# Side-chain substitutions in a minibinder against an OsmC family peroxiredoxin

The target is an OsmC family peroxiredoxin from Archaea.

Target sequence: MFRPPTPSSMQWKRRILYGKLFRKNFLGLLMDSHVEWNGGKSLTCTDKQGFVMDLGWGGEGVTPVIATLHSCGACSLIDIVAGLKNRELIKASVDLDFERAEENPRVFTKIHMIYTIGGNDIPEKLVNRLIQQSHEKYCTISNMLKHTANISWELIME

Starting binder sequence: SREAIEAAVAAVAVDKSLSDAEKRARIRALLPDIPDYSDKDLSSIVLFDLIHNDPETRREFLGNQ

Folding the sequences together gives this model.
Amino acid sequence: MFRPPTPSSMQWKRRILYGKLFRKNFLGLLMDSHVEWNGGKSLTCTDKQGFVMDLGWGGEGVTPVIATLHSCGACSLIDIVAGLKNRELIKASVDLDFERAEENPRVFTKIHMIYTIGGNDIPEKLVNRLIQQSHEKYCTISNMLKHTANISWELIME
Amino acid sequence: SREAIEAAVAAVAVDKSLSDAEKRARIRALLPDIPDYSDKDLSSIVLFDLIHNDPETRREFLGNQ
């Protein structure tokens, strides 16, 4: 009676390795983001271009909640900086405070943003308009979060 | 309505048939409640709307991502 040969343990391990490598490469070509647990309380996030962001929890790094808050500030600040490209912009920052619901999933309920903008010949009313337009229409993250959070802002001109 | 006015401002900003001066004049007419915008301020408004609404300018200033 004939039976088919069984692959050797070395050949079997090579087939498993090829499968894992093929899967990883295929998913990397299809997916916009990859998040990897690093073994402790840290995570590595990688995009299609290879840019990396590190997150953590339990005091070991920027948490996903705080990273979301950072992204909210960054999204609107990019709009302001880009809109002032034809000006002598010297200072551009945003400081954020937040509140979260007490009950799970403890979503943001309030986000307050304090913009500080300084430079030569930059009128406050122009900056107010750019911030307002960012919040009303163009800032993706603020517009996502405002469904569950009251978002407010103020401007300091230096 | 403010939403309609801002949509009109964006439409002017991306209109390739208009010169920079024509864009500024039309935007100034659309925003009469803010009469003290300088020509430089109006150019910043045009740039902001181009960055968000014109594919080539968006790619240049914000990237393709």

All structures and binding outcomes described here are computed predictions, not measurements.

## 1. Alanine 10 to glutamine

Changing alanine 10 to glutamine in the binder's first helix is predicted to be tolerated, with no advantage over the parent, meaning the best design so far. Alanine only grazes target Tyr138, whereas glutamine reaches a hydrogen bond with target Lys137. Binder Asp49 also gains a hydrogen bond to Tyr138. Extra hydrogen bonds need not pay, perhaps because exposed polar groups already bond well with water. The parent stays.

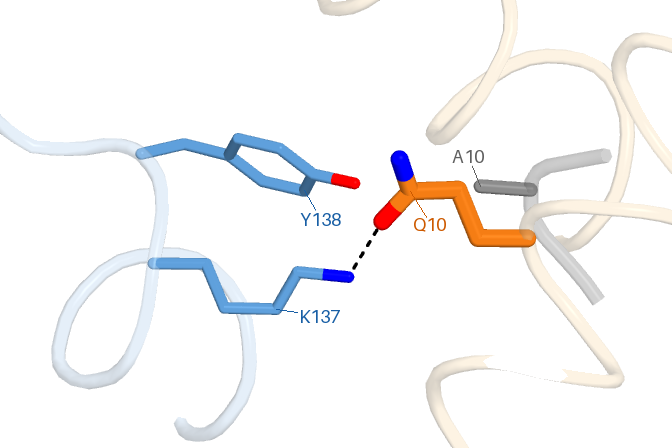
Alanine 10 to glutamine, with the old side chain in gray, the new one in orange and target Lys137 and Tyr138 in blue. The close-ups each come from a single predicted structure, whose polar contacts are dashed; the description keeps to bonds found in a majority of the models.

## 2. Glutamate 6 to serine

The substitution of glutamate 6 to serine, also in helix 1, leaves the score about level. Glutamate forms a salt bridge with target Arg129 and rests against target Gln133; serine instead hydrogen-bonds to Gln133. Binder Asp49 again bonds to target Tyr138, while binder Phe48 loses contact with target Gly83. These changes may offset one another, and serine is not adopted.

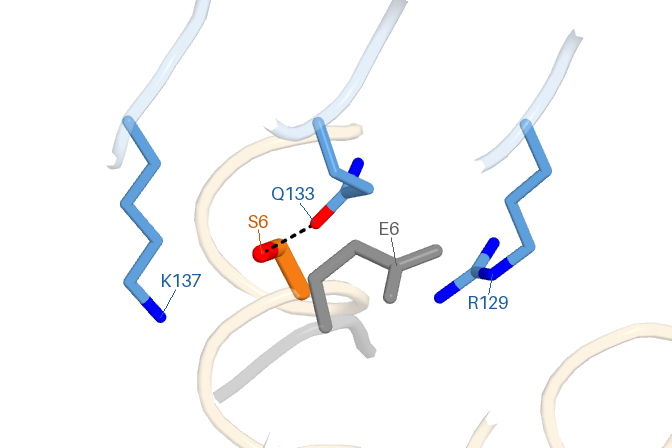
Glutamate 6 to serine, beside target Arg129, Gln133 and Lys137.

## 3. Glutamine 65 to methionine

At the binder's C terminus, glutamine 65 to methionine matches the parent in silico. Glutamine has no lasting partner, whereas methionine lies against target Ile78. Meanwhile, binder Ile34 loses its packing against target Lys125. A hydrophobic contact from a chain end may be too mobile to add much. The parent is retained.

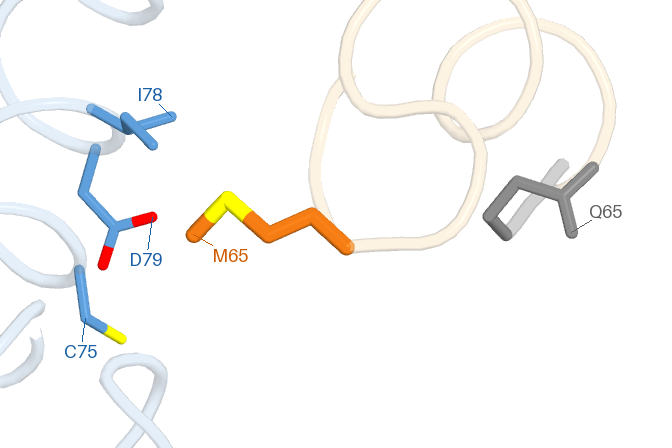
Glutamine 65 to methionine near target Cys75, Ile78 and Asp79, with the old binder superimposed on the new pose.

## 4. Leucine 31 to methionine

Changing leucine 31 to methionine in a binder loop is predicted to be neutral. Both side chains only brush target Arg129, so this conservative exchange offers the target little that is new. It is not carried forward.

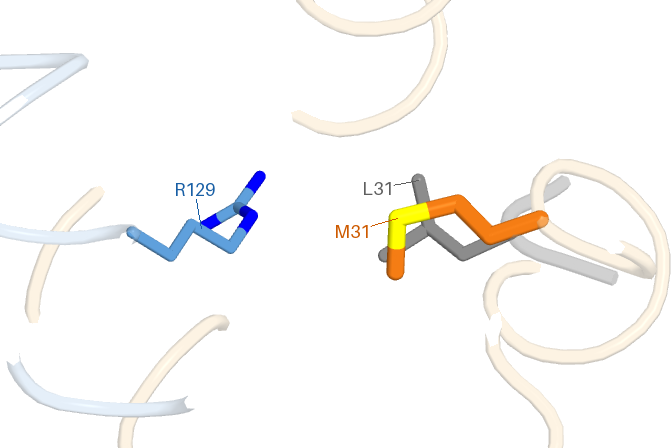
Leucine 31 to methionine, next to target Arg129.

## 5. Serine 44 to aspartate

With serine 44 changed to aspartate in helix 3, the variant is expected to be a stronger binder. Serine hydrogen-bonds to Asn86 in a target loop. Aspartate instead packs against the neighboring Arg87 and forms a salt bridge with it, while preserving contact with target Leu126. Binder Lys40 loses a backbone hydrogen bond with Arg87.

The bond from binder Asp49 to target Tyr138 also appears, but it brings no net gain in variants 1 and 2, so the new charge pair is the likelier cause. This variant becomes the parent.

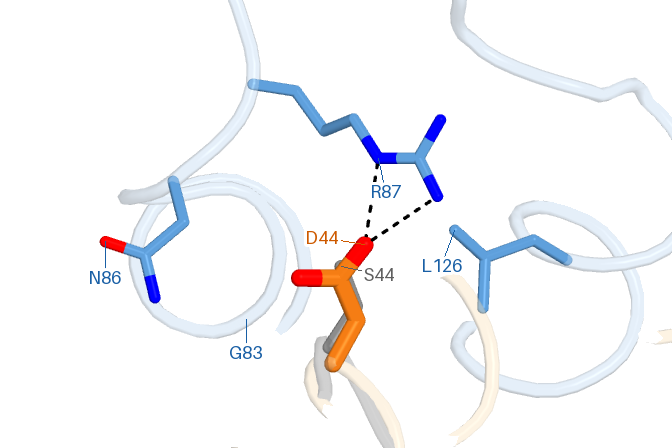
Serine 44 to aspartate, among target Gly83, Asn86, Arg87 and Leu126.

## 6. Phenylalanine 48 to tyrosine

Phenylalanine 48 to tyrosine, in helix 3, is predicted to be tolerated without benefit. The phenylalanine ring nestles among target Asp79, Gly83, Leu130, Gln133 and Tyr138. Tyrosine keeps these contacts except Gln133 and hydrogen-bonds to the Leu130 backbone. That bond may merely repay the cost of removing the hydroxyl from water. Phe48 stays.

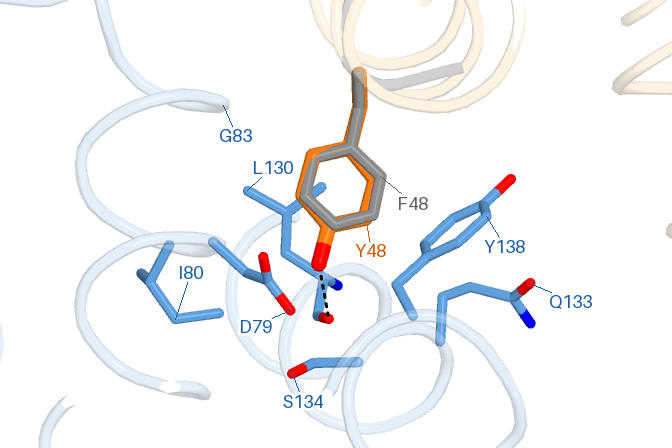
Phenylalanine 48 to tyrosine, with target residues including Asp79, Gly83, Leu130, Gln133 and Tyr138.

## 7. Lysine 40 to serine

Shortening lysine 40 to serine, early in helix 3, gives a variant that underperforms in silico. Lysine lies against target Arg87, despite their like charges, and forms a salt bridge with target Asp121. Serine makes only a backbone hydrogen bond with Arg87. Relief from repulsion apparently does not make up for the contacts a longer side chain provides, and the parent stands.

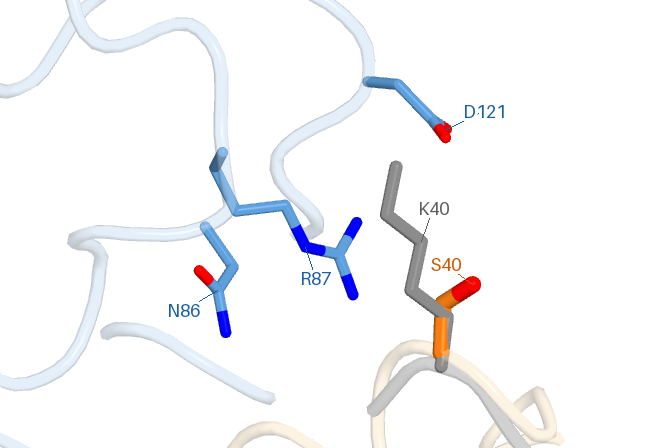
Lysine 40 to serine, near target Asn86, Arg87 and Asp121.

## 8. Isoleucine 45 to proline

Changing isoleucine 45 to proline is predicted to be severely damaging. Isoleucine presses against target Arg129 from within helix 3, whereas the variant cannot be placed reliably on the target. Proline lacks the amide hydrogen needed for helical hydrogen bonding, so it probably distorts the helix that carries much of the interface. The variant is discarded.

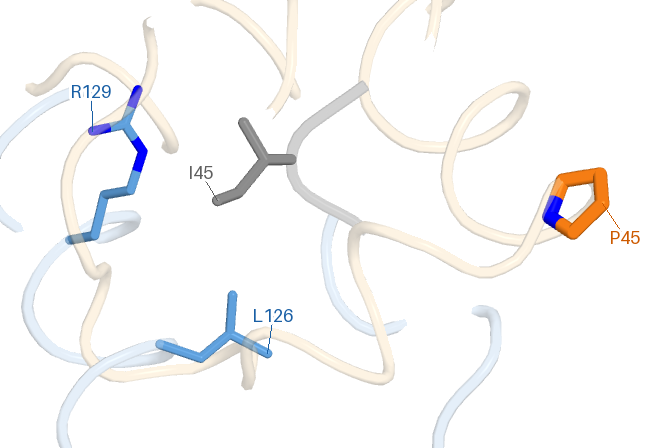
Isoleucine 45 to proline, overlaid on the parent's pose beside target Leu126 and Arg129.

## 9. Arginine 2 to phenylalanine

The variant changing arginine 2 to phenylalanine in helix 1 is inferior by the score. Arginine forms a salt bridge with target Glu136, which the ring scarcely reaches. The bridge between binder Asp36 and target Lys125 also disappears. The penalty may reflect that second loss, or a hydrophobic ring left in polar surroundings, so it does not show that arginine itself is essential. The parent is kept.

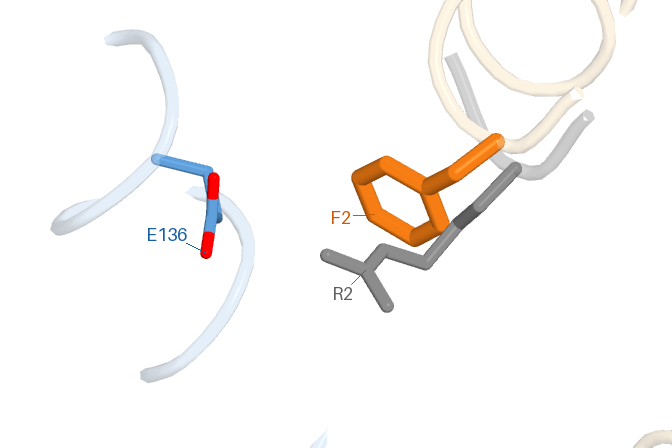
Arginine 2 to phenylalanine, opposite target Glu136.

## 10. Histidine 52 to phenylalanine

Histidine 52 to phenylalanine, in helix 3, is expected to give a weaker binder. Both rings sit against target Asp79 and Tyr138, but only histidine can donate a hydrogen bond to Asp79. Binder Asp49 also loses its bond to Tyr138, and binder Gln65 its contact with target Ile78. Covering a carboxylate without offering it a polar partner is a plausible cost. His52 remains.

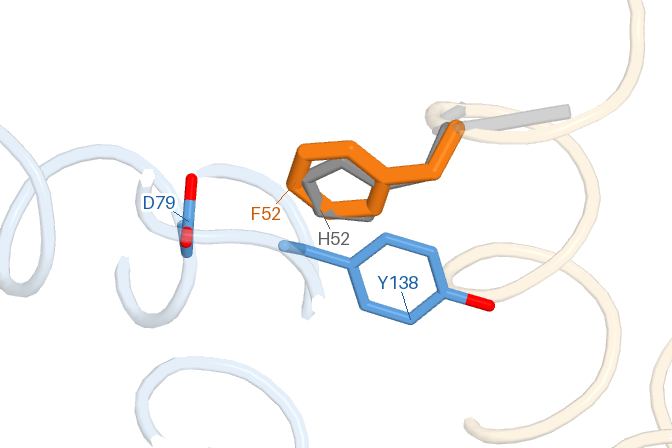
Histidine 52 to phenylalanine, beside target Asp79 and Tyr138.

## 11. Lysine 40 to leucine

With lysine 40 changed to leucine, the variant underperforms by a wide margin in silico. No dependable pose emerges to compare with lysine's contacts to target Arg87 and Asp121. A branched hydrocarbon probably suits this charged patch poorly, though the size of the drop is unexplained. Leucine is rejected.

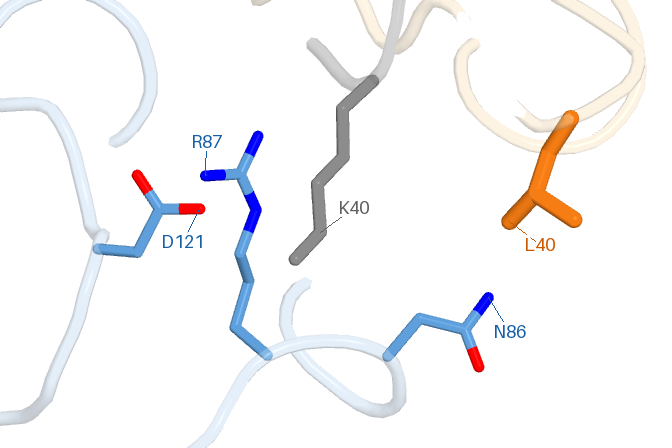
Lysine 40 to leucine, placed on the parent's pose near target Asn86, Arg87 and Asp121.

## 12. Tyrosine 37 to tryptophan

Enlarging tyrosine 37 to tryptophan, in the loop before helix 3, makes little difference to the score. Tyrosine leans on target Lys125, and tryptophan extends this contact to target Leu126 and Arg129. Binder His52, however, no longer packs against target Asp79. Wider coverage here may be balanced by that loss, and the parent is unchanged.

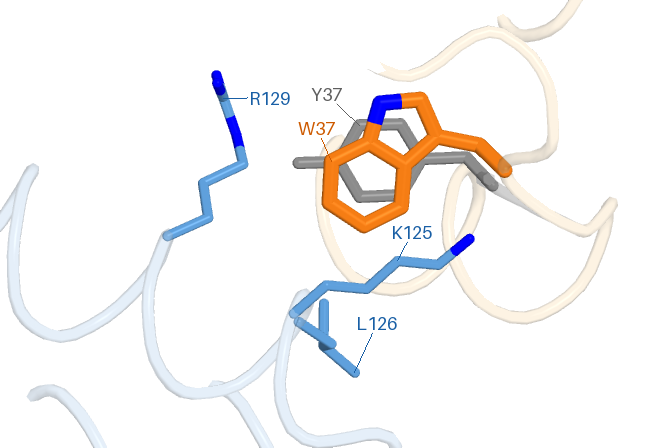
Tyrosine 37 to tryptophan, alongside target Lys125, Leu126 and Arg129.

## 13. Aspartate 44 to tryptophan

Changing aspartate 44 to tryptophan is expected to produce a far weaker binder. Aspartate pairs with target Arg87 and touches target Leu126, while the variant has no trustworthy bound arrangement. Serine and aspartate both fit here, which suggests that the bulky indole crowds the target loop as well as removing a useful charge. Asp44 is kept.

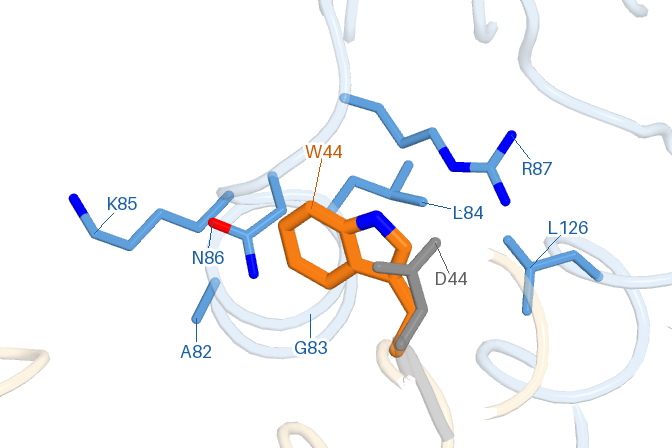
Aspartate 44 to tryptophan, superimposed on the parent's pose with target Ala82 through Arg87 and Leu126.

## 14. Aspartate 49 to glutamate

Lengthening aspartate 49 to glutamate in helix 3 is predicted to be advantageous. Both carboxylates hydrogen-bond to target Tyr138, but glutamate also packs against it. The extra methylene group seems to improve the fit without sacrificing charge or polar contact. This variant is the new parent.

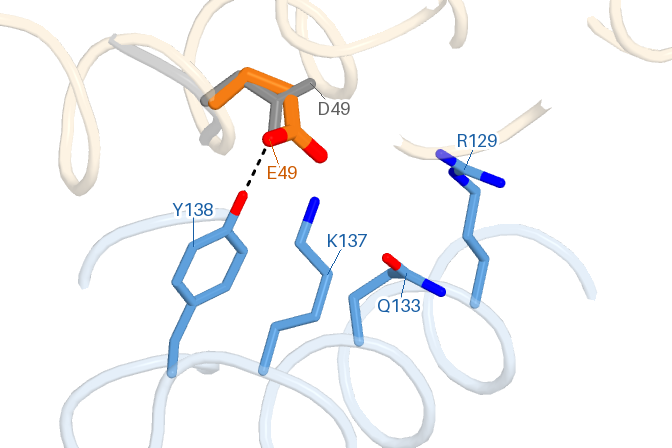
Aspartate 49 to glutamate, among target Arg129, Gln133, Lys137 and Tyr138.

## 15. Isoleucine 34 to glycine

The loop substitution isoleucine 34 to glycine outperforms the parent in silico. Isoleucine only skims target Lys125, and glycine has no persistent target contact, so the benefit appears indirect. Binder Leu31 now settles against target Arg129, and binder Asp33 gains packing and a salt bridge with Lys125. Glycine permits backbone angles that isoleucine disfavors, which may let the loop bring these neighbors into place. Gly34 is carried forward.

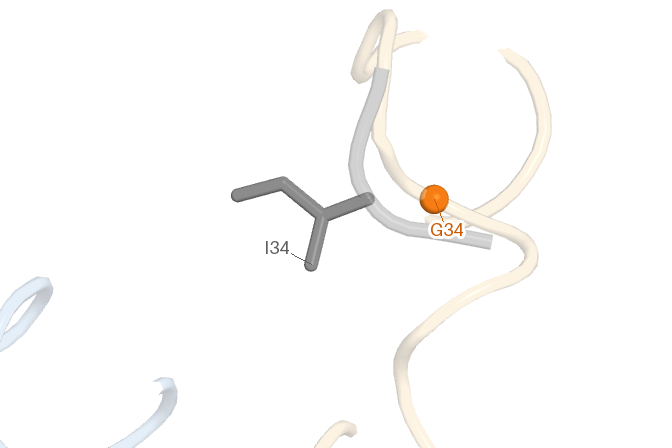
Isoleucine 34 to glycine, with the old binder overlaid on the new pose and no target residue near enough to be drawn.

## 16. Substitutions at positions 6, 7, 40 and 62

This variant combines glutamate 6 to asparagine, alanine 7 to glutamate, lysine 40 to glutamine and leucine 62 to phenylalanine, and it is superior by the score.

In binder helix 1, Asn6 replaces the salt bridge to target Arg129 with a hydrogen bond and still rests on target Gln133. Binder Glu7 forms a salt bridge with target Lys137, where alanine has no stable contact. Binder Gln40 gives up the bridge to target Asp121 but stays against target Arg87 without charge repulsion. Unlike serine or leucine, it is both long and polar. In helix 4, binder Leu62 grazes target Ile78 and Ala82, and phenylalanine grazes only Ile78.

Elsewhere, binder Ile45, Leu47 and Phe61 gain packing against target Leu126, Lys85 and Ala82, respectively. Packing is lost between binder Leu31 and target Arg129, and between binder His52 and target Asp79. No substitution can be credited individually, and all four pass into the parent.

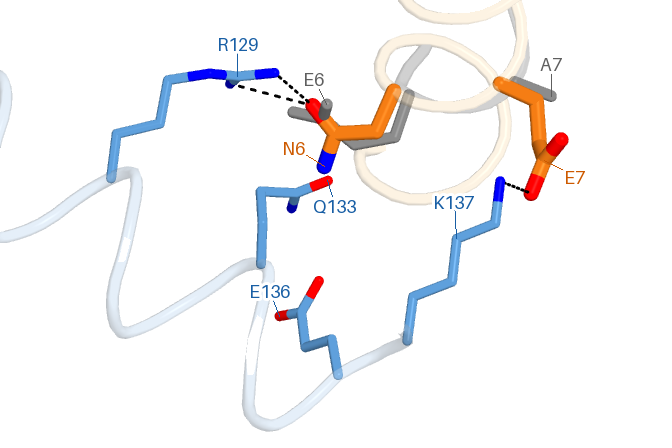
Glutamate 6 to asparagine and alanine 7 to glutamate, with target Arg129, Gln133, Glu136 and Lys137.

## 17. Aspartate 33 to glutamate

Aspartate 33 to glutamate is expected to bind about as well as the parent. Either loop residue forms a salt bridge with target Lys125. Glutamate adds packing there, and binder Leu31 regains contact with target Arg129. A flexible lysine can presumably accommodate either length of acid. Asp33 stays.

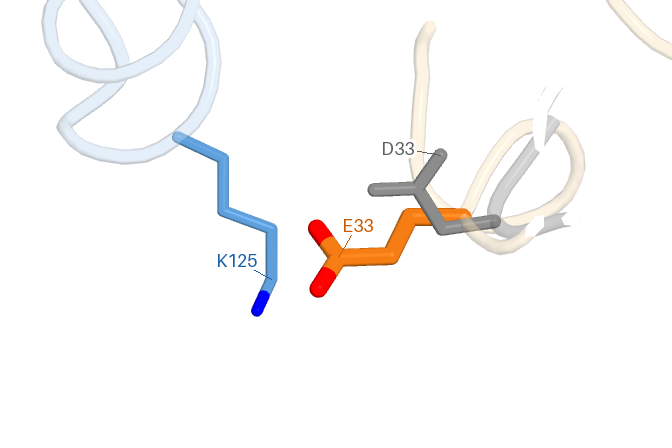
Aspartate 33 to glutamate, next to target Lys125.

## 18. Arginine 2 to asparagine

Changing arginine 2 to asparagine is predicted to be tolerated, with no gain. Asparagine abandons the salt bridge to target Glu136 and finds no regular partner, while binder Leu31 again meets target Arg129. The bridge thus looks dispensable in this parent. Comparison with variant 9 suggests that polarity matters more than charge here, although the two parents differ. Arg2 is retained.

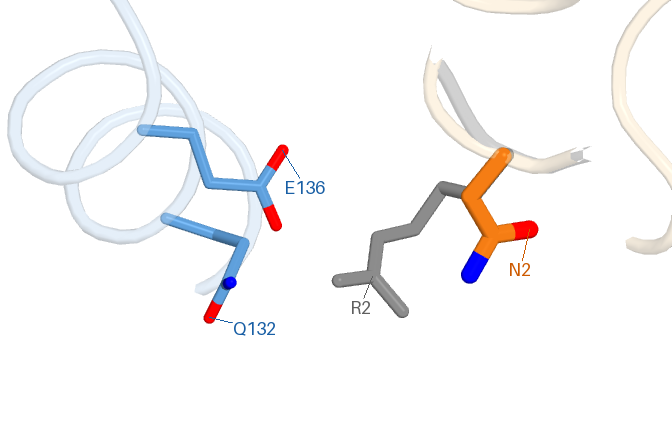
Arginine 2 to asparagine, near target Gln132 and Glu136.

## 19. Tyrosine 37 to tryptophan

Repeated in the current parent, tyrosine 37 to tryptophan is again neutral in silico. The larger ring keeps target Lys125 and adds target Leu126 and Arg129, but binder Asp36 loses packing against Lys125 and binder Ile45 against Leu126. Tryptophan seems to redistribute contact more than improve it, and it is not adopted.

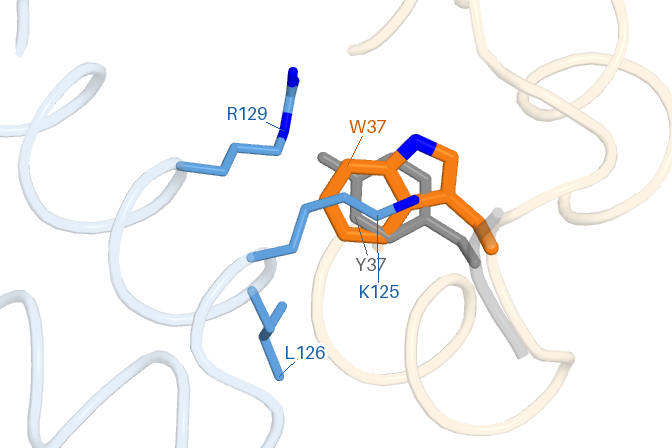
Tyrosine 37 to tryptophan, with target Lys125, Leu126 and Arg129.

## The resulting design

Variant 16 is the best overall. It is far superior to the starting design by the score, and its interface is predicted with confidence. It carries Asn6, Glu7, Gly34, Gln40, Asp44, Glu49 and Phe62.

Final binder sequence: SREAINEAVAAVAVDKSLSDAEKRARIRALLPDGPDYSDQDLSDIVLFELIHNDPETRREFFGNQ

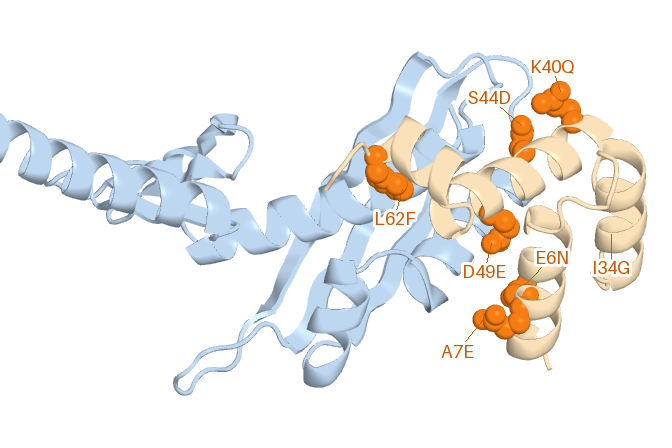
The final complex, with the target in pale blue, the binder in pale orange and side chains that differ from the start as orange spheres.

## What this target wants from a binder

The predictions favor an interface built on binder helix 3. An aromatic ring at position 48 sits among target Asp79, Gly83, Leu130 and Tyr138, with hydrophobic support from binder Ile45, Leu47 and Ile51, and from Phe61 in helix 4. Around it, they favor matched polar groups: aspartate at 44 joining binder Asp41 at target Arg87, glutamate at 49 joining binder Asn53 at target Tyr138, and histidine at 52 bonding to target Asp79.

At the edges, a long polar side chain appears to suit binder position 40, and a polar one position 2. Glycine is favored at 34, probably for its effect on the loop. In the best design, binder Glu7 and Asp33 meet target Lys137 and Lys125, though neither bridge is tested in isolation.

The predictions disfavor proline at binder position 45, tryptophan's bulk at 44, serine or leucine at 40, and phenylalanine in place of the polar residues at 2 and 52.